# Tuning a helical minibinder against a cytochrome c domain

The target is a cytochrome c domain-containing protein from Acidobacteriota.

Target sequence: MVALAPALSGARAEEASVEHGKYLVEHVARCPECHTPRTESGELDRSRWMKGATLMALPIISPRDAYRKSPDLSSTSPLWSRWGEDGVERFLQTARNPRGNHADPPMPTYTLNAEDAQAIVAYLRTLP

The starting design is a three-helix minibinder of 72 residues: DLFERILRQAREILRNLSPEDRRQFLNTFLVEFRKLLERGGFSEEERERGRRLLQRFLREERREVRREERRQ

Computed backbone of the complex, before any changes:
């Protein structure tokens, strides 16, 4: 086993972490299905990737449920100032936000390890 | 009728939304309505009826959009 110098390890680790996070988001957790708007054809709207979307379950029980939206998860989201990267990472590990409140359905309760949570956050912070 | 009730509710909600919010709501609604038809335990006959009601709904929504454009 060969240990690399911190400077080289840092750059490669960040790139590897972002790619790992992209895989987890797109293929495992499937975050875009709820956090990305749909086009008229029903496909995910690439021009609004992870910008937040209308949440809906049918039948509609209350008119207020039709106005529910998922949060923007891109790098420009106010989420990052409200919770910090550490808060989002802990949410992905514990399903609790920094105030201690549990994830509200339909948001799944993730219990990821720290490495996977960090990878997801690293990826989300690259989204414009 | 469940399908008719759902479609009436959607139309009422659309009337109260901005043009951009209408588009987002409608796109999401179509995805969810088709999921309901496929996964809701309906017979093929019921699914076909649901699809016909949806097609009528979409034609009516397009007609309403044209009426709004002409008034402006």
């Amino acid at each position: 086993m060969v240990a690399l110098a911190p400077a080289l390890s840092g750059a490669r680790a960040e790139e590897a972490s972002v790619e790992h996070g992209k895989y987890l988001v797109e293929h495992v957790a499937r975050c875009p299905e709820c956090h990305t708007p749909r086009t008229e054809s029903g496909e995910l709207d690439r021009s609004r990737w992870m910008k937040g979307a209308t949440l809906m379950a049918l039948p509609i029980i209350s008119p207020r449920d039709a106005y529910r939206k998922s949060p923007d998860l891109s790098s420009t989201s106010p989420l990052w100032s409200r919770w910090g990267e550490d808060g989002v990472e802990r949410f992905l590990q514990t399903a609790r936000n920094p105030r201690g409140n549990h994830a509200d359905p339909p948001m799944p309760t993730y219990t990821l390890n720290a490495e996977d949570a960090q990878a997801i956050v690293a990826y989300l912070r690259t989204l414009p | 009728d469940l399908f008719e009730r759902i479609l009436r509710q959607a139309r009422e909600i659309l009337r109260n939304l901005s043009p951009e919010d209408r588009r987002q709501f409608l796109n999401t609604f179509l995805v969810e309505f088709r999921k309901l038809l496929e996964r809701g335990g309906f017979s093929e006959e019921e699914r076909e009826r649901g699809r016909r009601l949806l097609q009528r709904f979409l034609r009516e929504e397009r007609r309403e959009v044209r009426r709004e454009e002409r008034r402006q």

The site on the target consists mostly of loops. One part is polar and includes R38, T39, E40 and S41, with R48 further along the chain. Another is largely hydrophobic, running from T54 and M56 through L58, P59 and I60 to A66 and Y67, followed by K69. The binder meets this surface mainly with helices 1 and 2.

All structures and outcomes here come from computation, and none was measured in an experiment. Each trial mutates the best design so far and is compared with it.

## Helix 2 and the polar loop

The first trial, L30R in helix 2, raises predicted affinity sharply. The leucine has no stable partner, whereas arginine reaches the target's S41 and hydrogen bonds to its backbone. The binder's R62 also settles against the target's E40, while contacts with target Y67 and K69 drop away. A long hydrogen bond donor probably suits this polar loop better than a hydrocarbon does. L30R is carried forward.

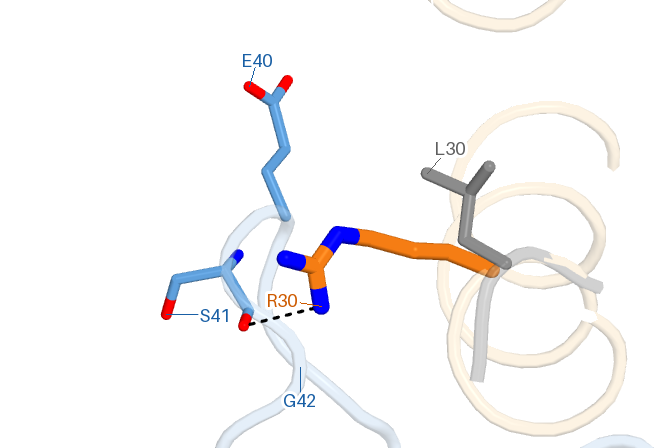
L30R beside target E40, S41 and G42, with the old side chain in gray, the new one in orange and target residues in blue, as in all the close-ups. Each close-up shows one of several predicted models, with close polar atoms joined by dashes; some don't hold up in repeat predictions, and the text doesn't count them.

E20K/N27A, also in helix 2, scores far below the best design so far. Reversing the charge at position 20 removes a salt bridge to the target's R48. N27 hydrogen bonds to the backbone of target R38 and lies along R38, T39 and E40, but alanine only touches R38. Binder R30 and R62 also lose their snug fit against the loop. Either mutation could account for the drop.

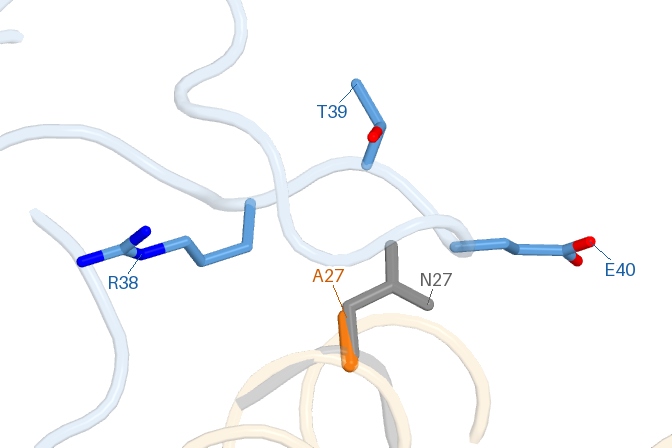
N27A with target R38, T39 and E40.

Q9E/R30L gives a poorer predicted binder. Restoring leucine at position 30 gives up the bond to target S41, and the binder's R62 leaves E40. In helix 1, position 9 trades the target's I61 for P59 and I60, with a hydrogen bond to the I60 backbone. The binder shifts and makes new contacts through D21 and Q24. The result fits a useful role for R30, although the effect of Q9E cannot be separated out.

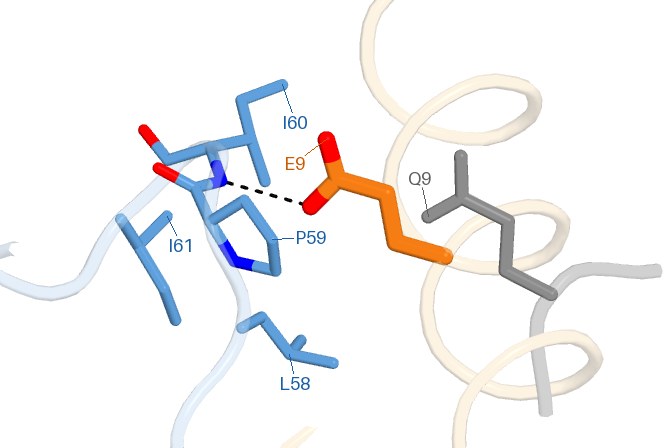
Q9E with target L58, P59, I60 and I61.

## The hydrophobic ridge and the loop beside it

With F33E in helix 2, predicted affinity falls steeply. The phenylalanine rests against the target's L58, which glutamate hardly reaches. Contacts gained with target Y67 and K69 do not compensate. The likely cost is a hydrophobic cover for L58, replaced by a charged group that prefers water.

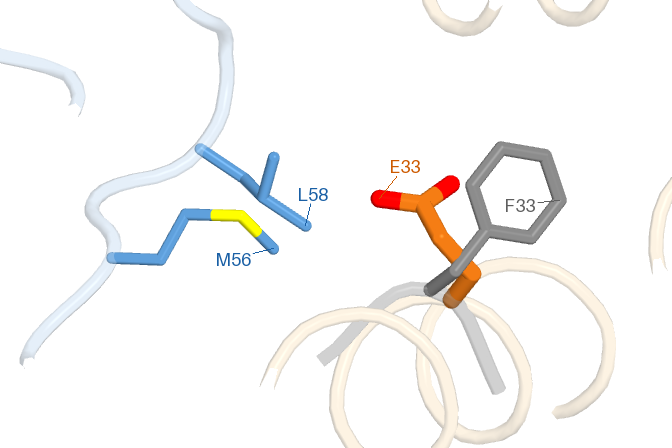
F33E with target M56 and L58.

R62F, in helix 3, is predicted to be harmful. Arginine lies against the target's E40 and hydrogen bonds to its backbone. Phenylalanine keeps the contact, but its side chain can neither donate that bond nor complement the nearby negative charge. The binder's R30 also loosens against S41 and bonds to the E40 backbone, so polar contacts across the loop are rearranged.

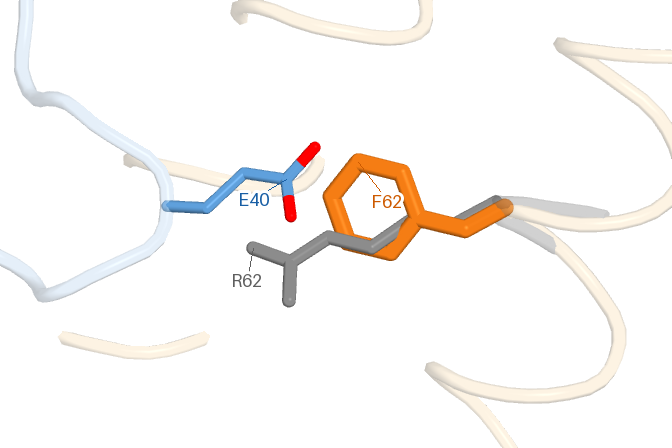
R62F with target E40.

## The center of helix 2

F25L/N27R scores far below the best design so far, and the model can no longer place the binder reliably. Before the change, F25 contacts the target's M56, I61 and A66, while N27 fits along the polar loop. Leucine may underfill the first space and arginine may crowd the second, but this trial cannot apportion the damage.

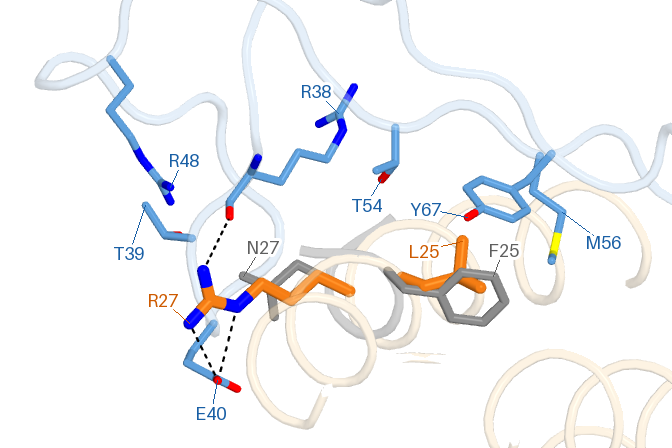
F25L/N27R with target R38, T39, E40, R48, T54, M56 and Y67.

T28D alone is predicted to be strongly deleterious, again leaving the binding mode uncertain. T28 sits against the target's T54 and M56. Threonine offers a methyl group and a hydroxyl in a compact shape, whereas aspartate brings a charge that is probably costly to bury there. Even a replacement of similar size can be poorly tolerated.

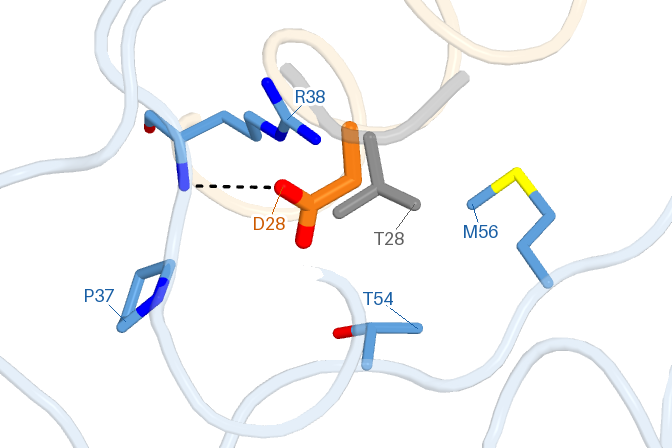
T28D with target P37, R38, T54 and M56.

N27V/F29Y makes a much poorer predicted binder, with no dependable arrangement of the complex. Valine lacks the amide that lets N27 hydrogen bond to the target's R38 backbone. Tyrosine adds a hydroxyl to a ring that sits among target M56, L58 and I61. Both are plausible liabilities, and neither is tested alone.

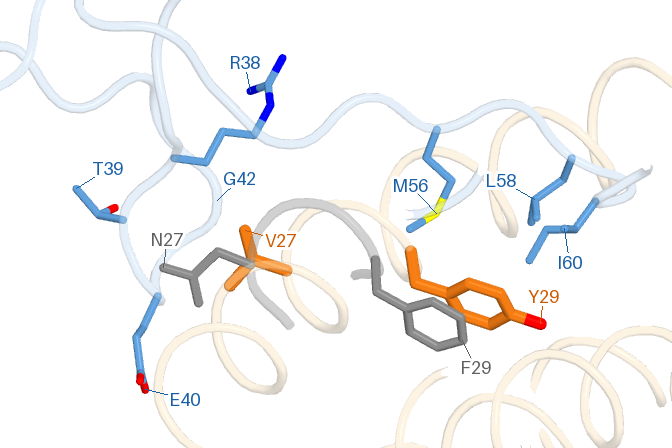
N27V/F29Y with target R38, T39, E40, G42, M56, L58 and I60.

## The connecting loop and its neighboring helices

Predicted affinity falls with L17F, in the loop between the binder's first two helices. Leucine touches the target's A66, while phenylalanine moves to Y67. Pairing aromatic rings can be favorable, so the contacts do not explain the decline. The bulky, rigid ring may simply fit this loop less well.

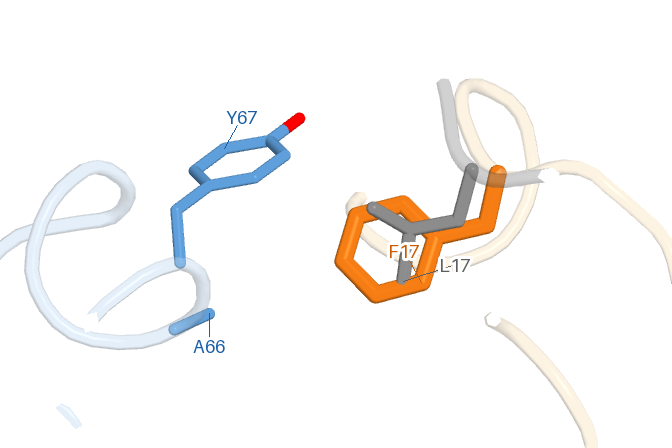
L17F with target A66 and Y67.

I6K/F29Y is predicted to be very harmful, and no trustworthy complex emerges. I6, in helix 1, lies against the target's L58 and P59, and F29 meets the same hydrophobic ridge from helix 2. Both replacements bring polarity to that surface. F29Y has now appeared in two sharply weakened predictions, which makes it suspect, but each time another mutation accompanies it.

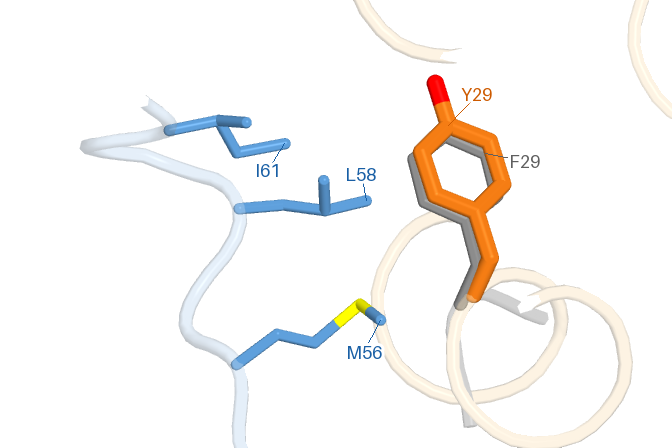
F29Y with target M56, L58 and I61.

Q24R, early in helix 2, sends predicted affinity far down and leaves the binder's placement unresolved. The glutamine only grazes the target's P37, R38, R48 and T54. Arginine would put a larger, positive side chain near the target's own arginines, so repulsion or crowding is a reasonable inference. A residue with little contact can still be tightly constrained by its surroundings.

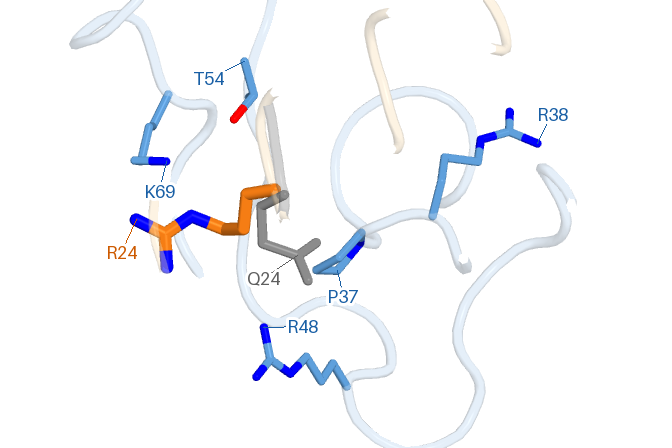
Q24R, laid onto the earlier design's pose, with target P37, R38, R48, T54 and K69.

## The flanks of the interface

R62Q scores below the best design so far. Glutamine loses the hydrogen bond to the target's E40 backbone and only brushes that residue, while the binder's R30 swings from S41 to E40. Taken with R62F, this suggests that neither bulk nor polarity is enough at position 62. The reach and positive charge of arginine probably both help.

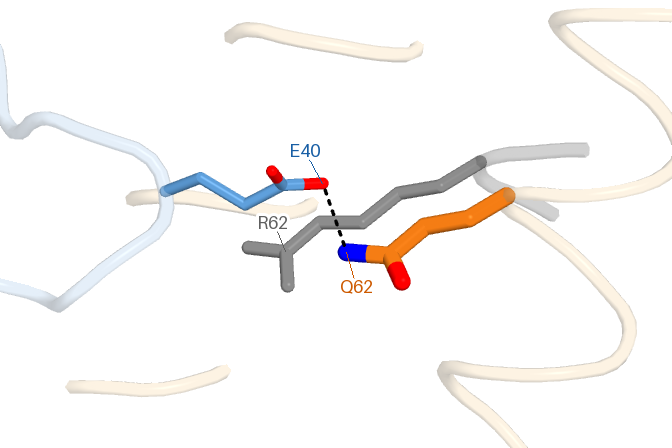
R62Q with target E40.

V31Q/F33W, in helix 2, is predicted to be deleterious. Valine touches the target's R38 and G42, while glutamine retains only R38. Tryptophan keeps the contact with target L58 but finds no further partner. The binder's L17 gains Y67, and its R30 fits less closely against S41. The larger side chains may disturb the fit, though their separate effects are unknown.

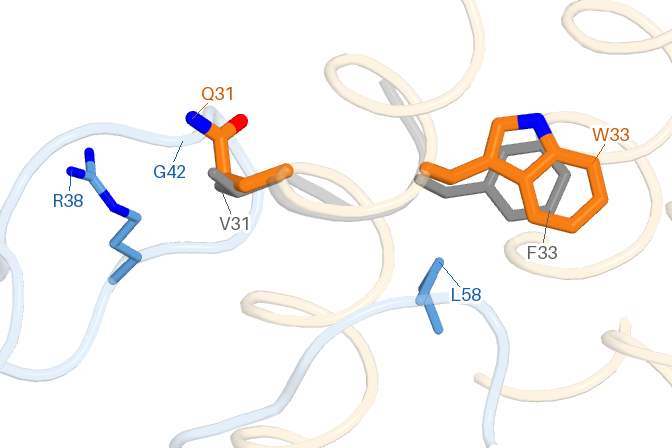
V31Q/F33W with target R38, G42 and L58.

## Helix 1 and the start of helix 2

Q9I lowers predicted affinity. Position 9 moves from the target's I61 to I60 and P63, and the binder gains contacts with target Y67 and a salt bridge to K69. These changes look favorable and do not explain the outcome. Matching a hydrophobic side chain to a hydrophobic surface does not guarantee a gain.

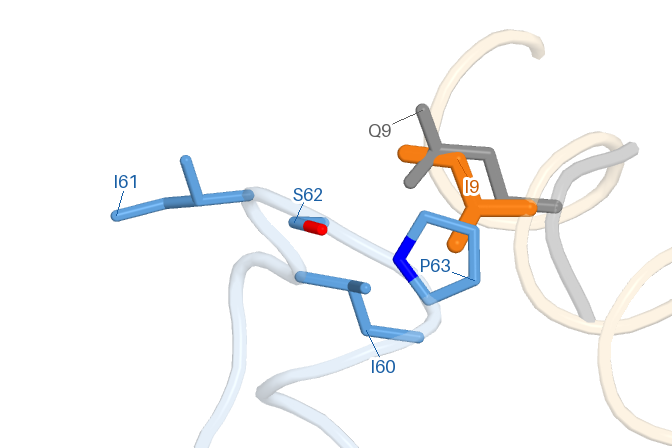
Q9I with target I60, I61, S62 and P63.

I6T is predicted to be beneficial. The smaller threonine stays against the target's L58 and releases P59. Elsewhere, binder I13 and L17 meet the target's Y67, and binder D21 forms a salt bridge with K69. Trimming this side chain may let helix 1 settle differently, but similar contacts also appear in poorer variants, so they are at most a partial explanation. I6T joins L30R in the best design so far.

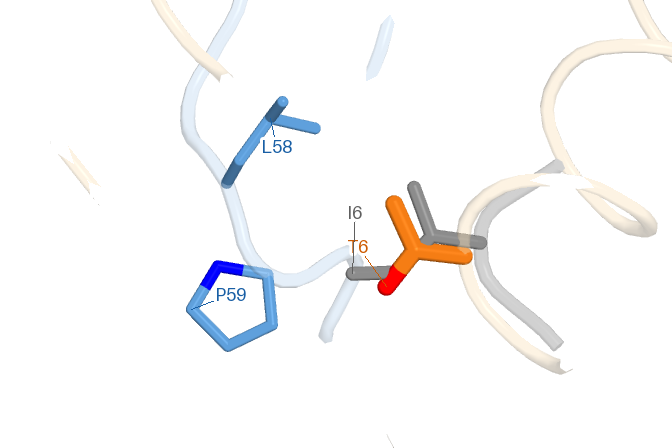
I6T with target L58 and P59.

With L17M/Q24D, predicted affinity rises. Methionine keeps the leucine's contact with the target's Y67. Aspartate turns the glancing contacts of Q24 into a salt bridge with the target's R48, which the binder's E20 gives up. Together with Q24R, this is consistent with position 24 preferring a negative charge, although the flexible methionine may also contribute. Both mutations are carried forward.

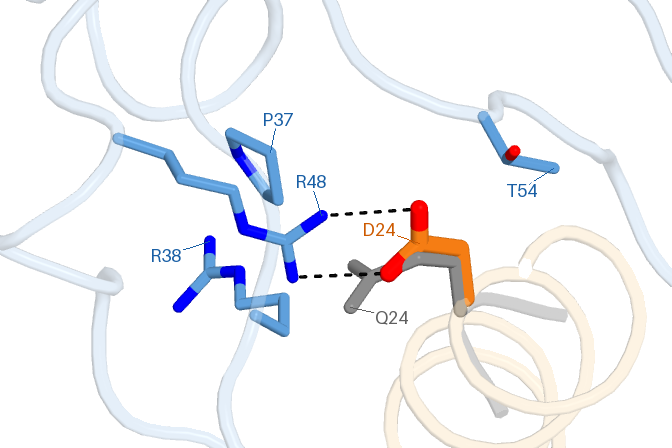
Q24D with target P37, R38, R48 and T54.

## Around the hydrophobic ridge

L36F/R62F yields a poorer predicted binder. In helix 2, phenylalanine extends position 36 from the target's L58 to P59, but the binder's T6 loses L58. At position 62 the hydrogen bond to the target's E40 disappears, and binder R30 moves from S41 to E40. Since R62F is already predicted to be harmful alone, this trial says little about L36F itself.

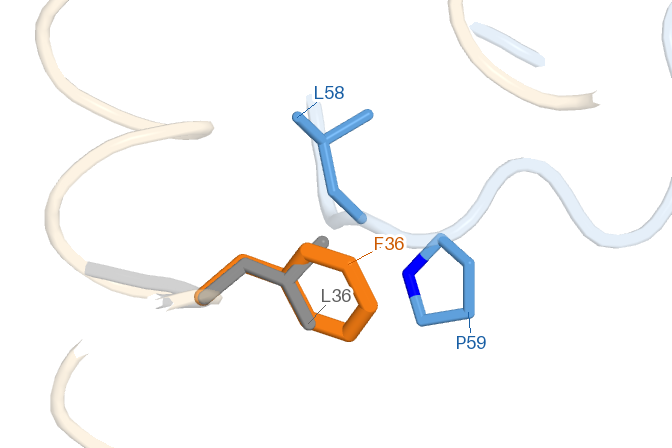
L36F with target L58 and P59.

A10T, in helix 1, scores below the best design so far. Alanine makes only faint contact with the target's I60, and threonine is similarly marginal against I61. Meanwhile binder T6 loses the target's L58 and Q9 loses I60. The branched side chain may nudge the helix away from the ridge without adding a useful contact of its own.

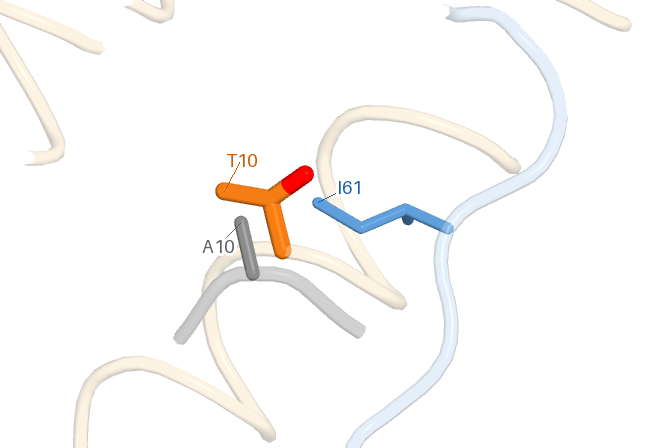
A10T with target I61.

## What this target wants from a binder

The best design overall carries I6T/L17M/Q24D/L30R. It is a far better predicted binder than the start, and its interface is modelled with confidence.

Final sequence: DLFERTLRQAREILRNMSPEDRRDFLNTFRVEFRKLLERGGFSEEERERGRRLLQRFLREERREVRREERRQ

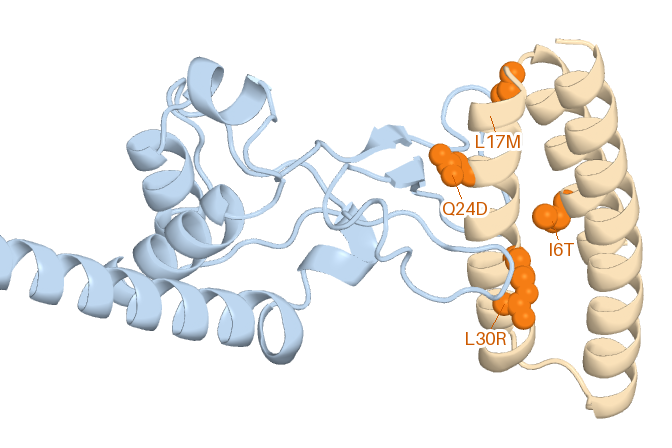
The whole final complex, with the target in pale blue, the binder in pale orange and side chains that differ from the start as orange spheres.

The predictions favor hydrophobic cover for the target's M56 and L58, supplied by F25, F29, F33 and L36 of helix 2. Beside them, the compact, uncharged T28 fits against target T54, L55 and M56 and hydrogen bonds to the T54 backbone. Helix 1 does well with a small threonine at position 6, glutamine at 9 and alanine at 10, while binder I13 and M17 meet the target's Y67.

At the target's polar loop, the predictions favor side chains that hydrogen bond to the backbone: N27 to R38, R30 to S41 and R62 to E40. Acidic binder residues complement the basic ones nearby, with D24 paired to R48 and D21 to K69. The support for N27, F25, F29, M17 and D24 comes from paired mutations and is less direct.

The clearest things to avoid, by these predictions, are a negative charge at binder position 28 or 33, arginine at 24, and the loss of arginine at 30 or 62. Added bulk at 10 or 17 and isoleucine at 9 are also disfavored, so an extra contact is worth keeping only when the interface as a whole is predicted to benefit.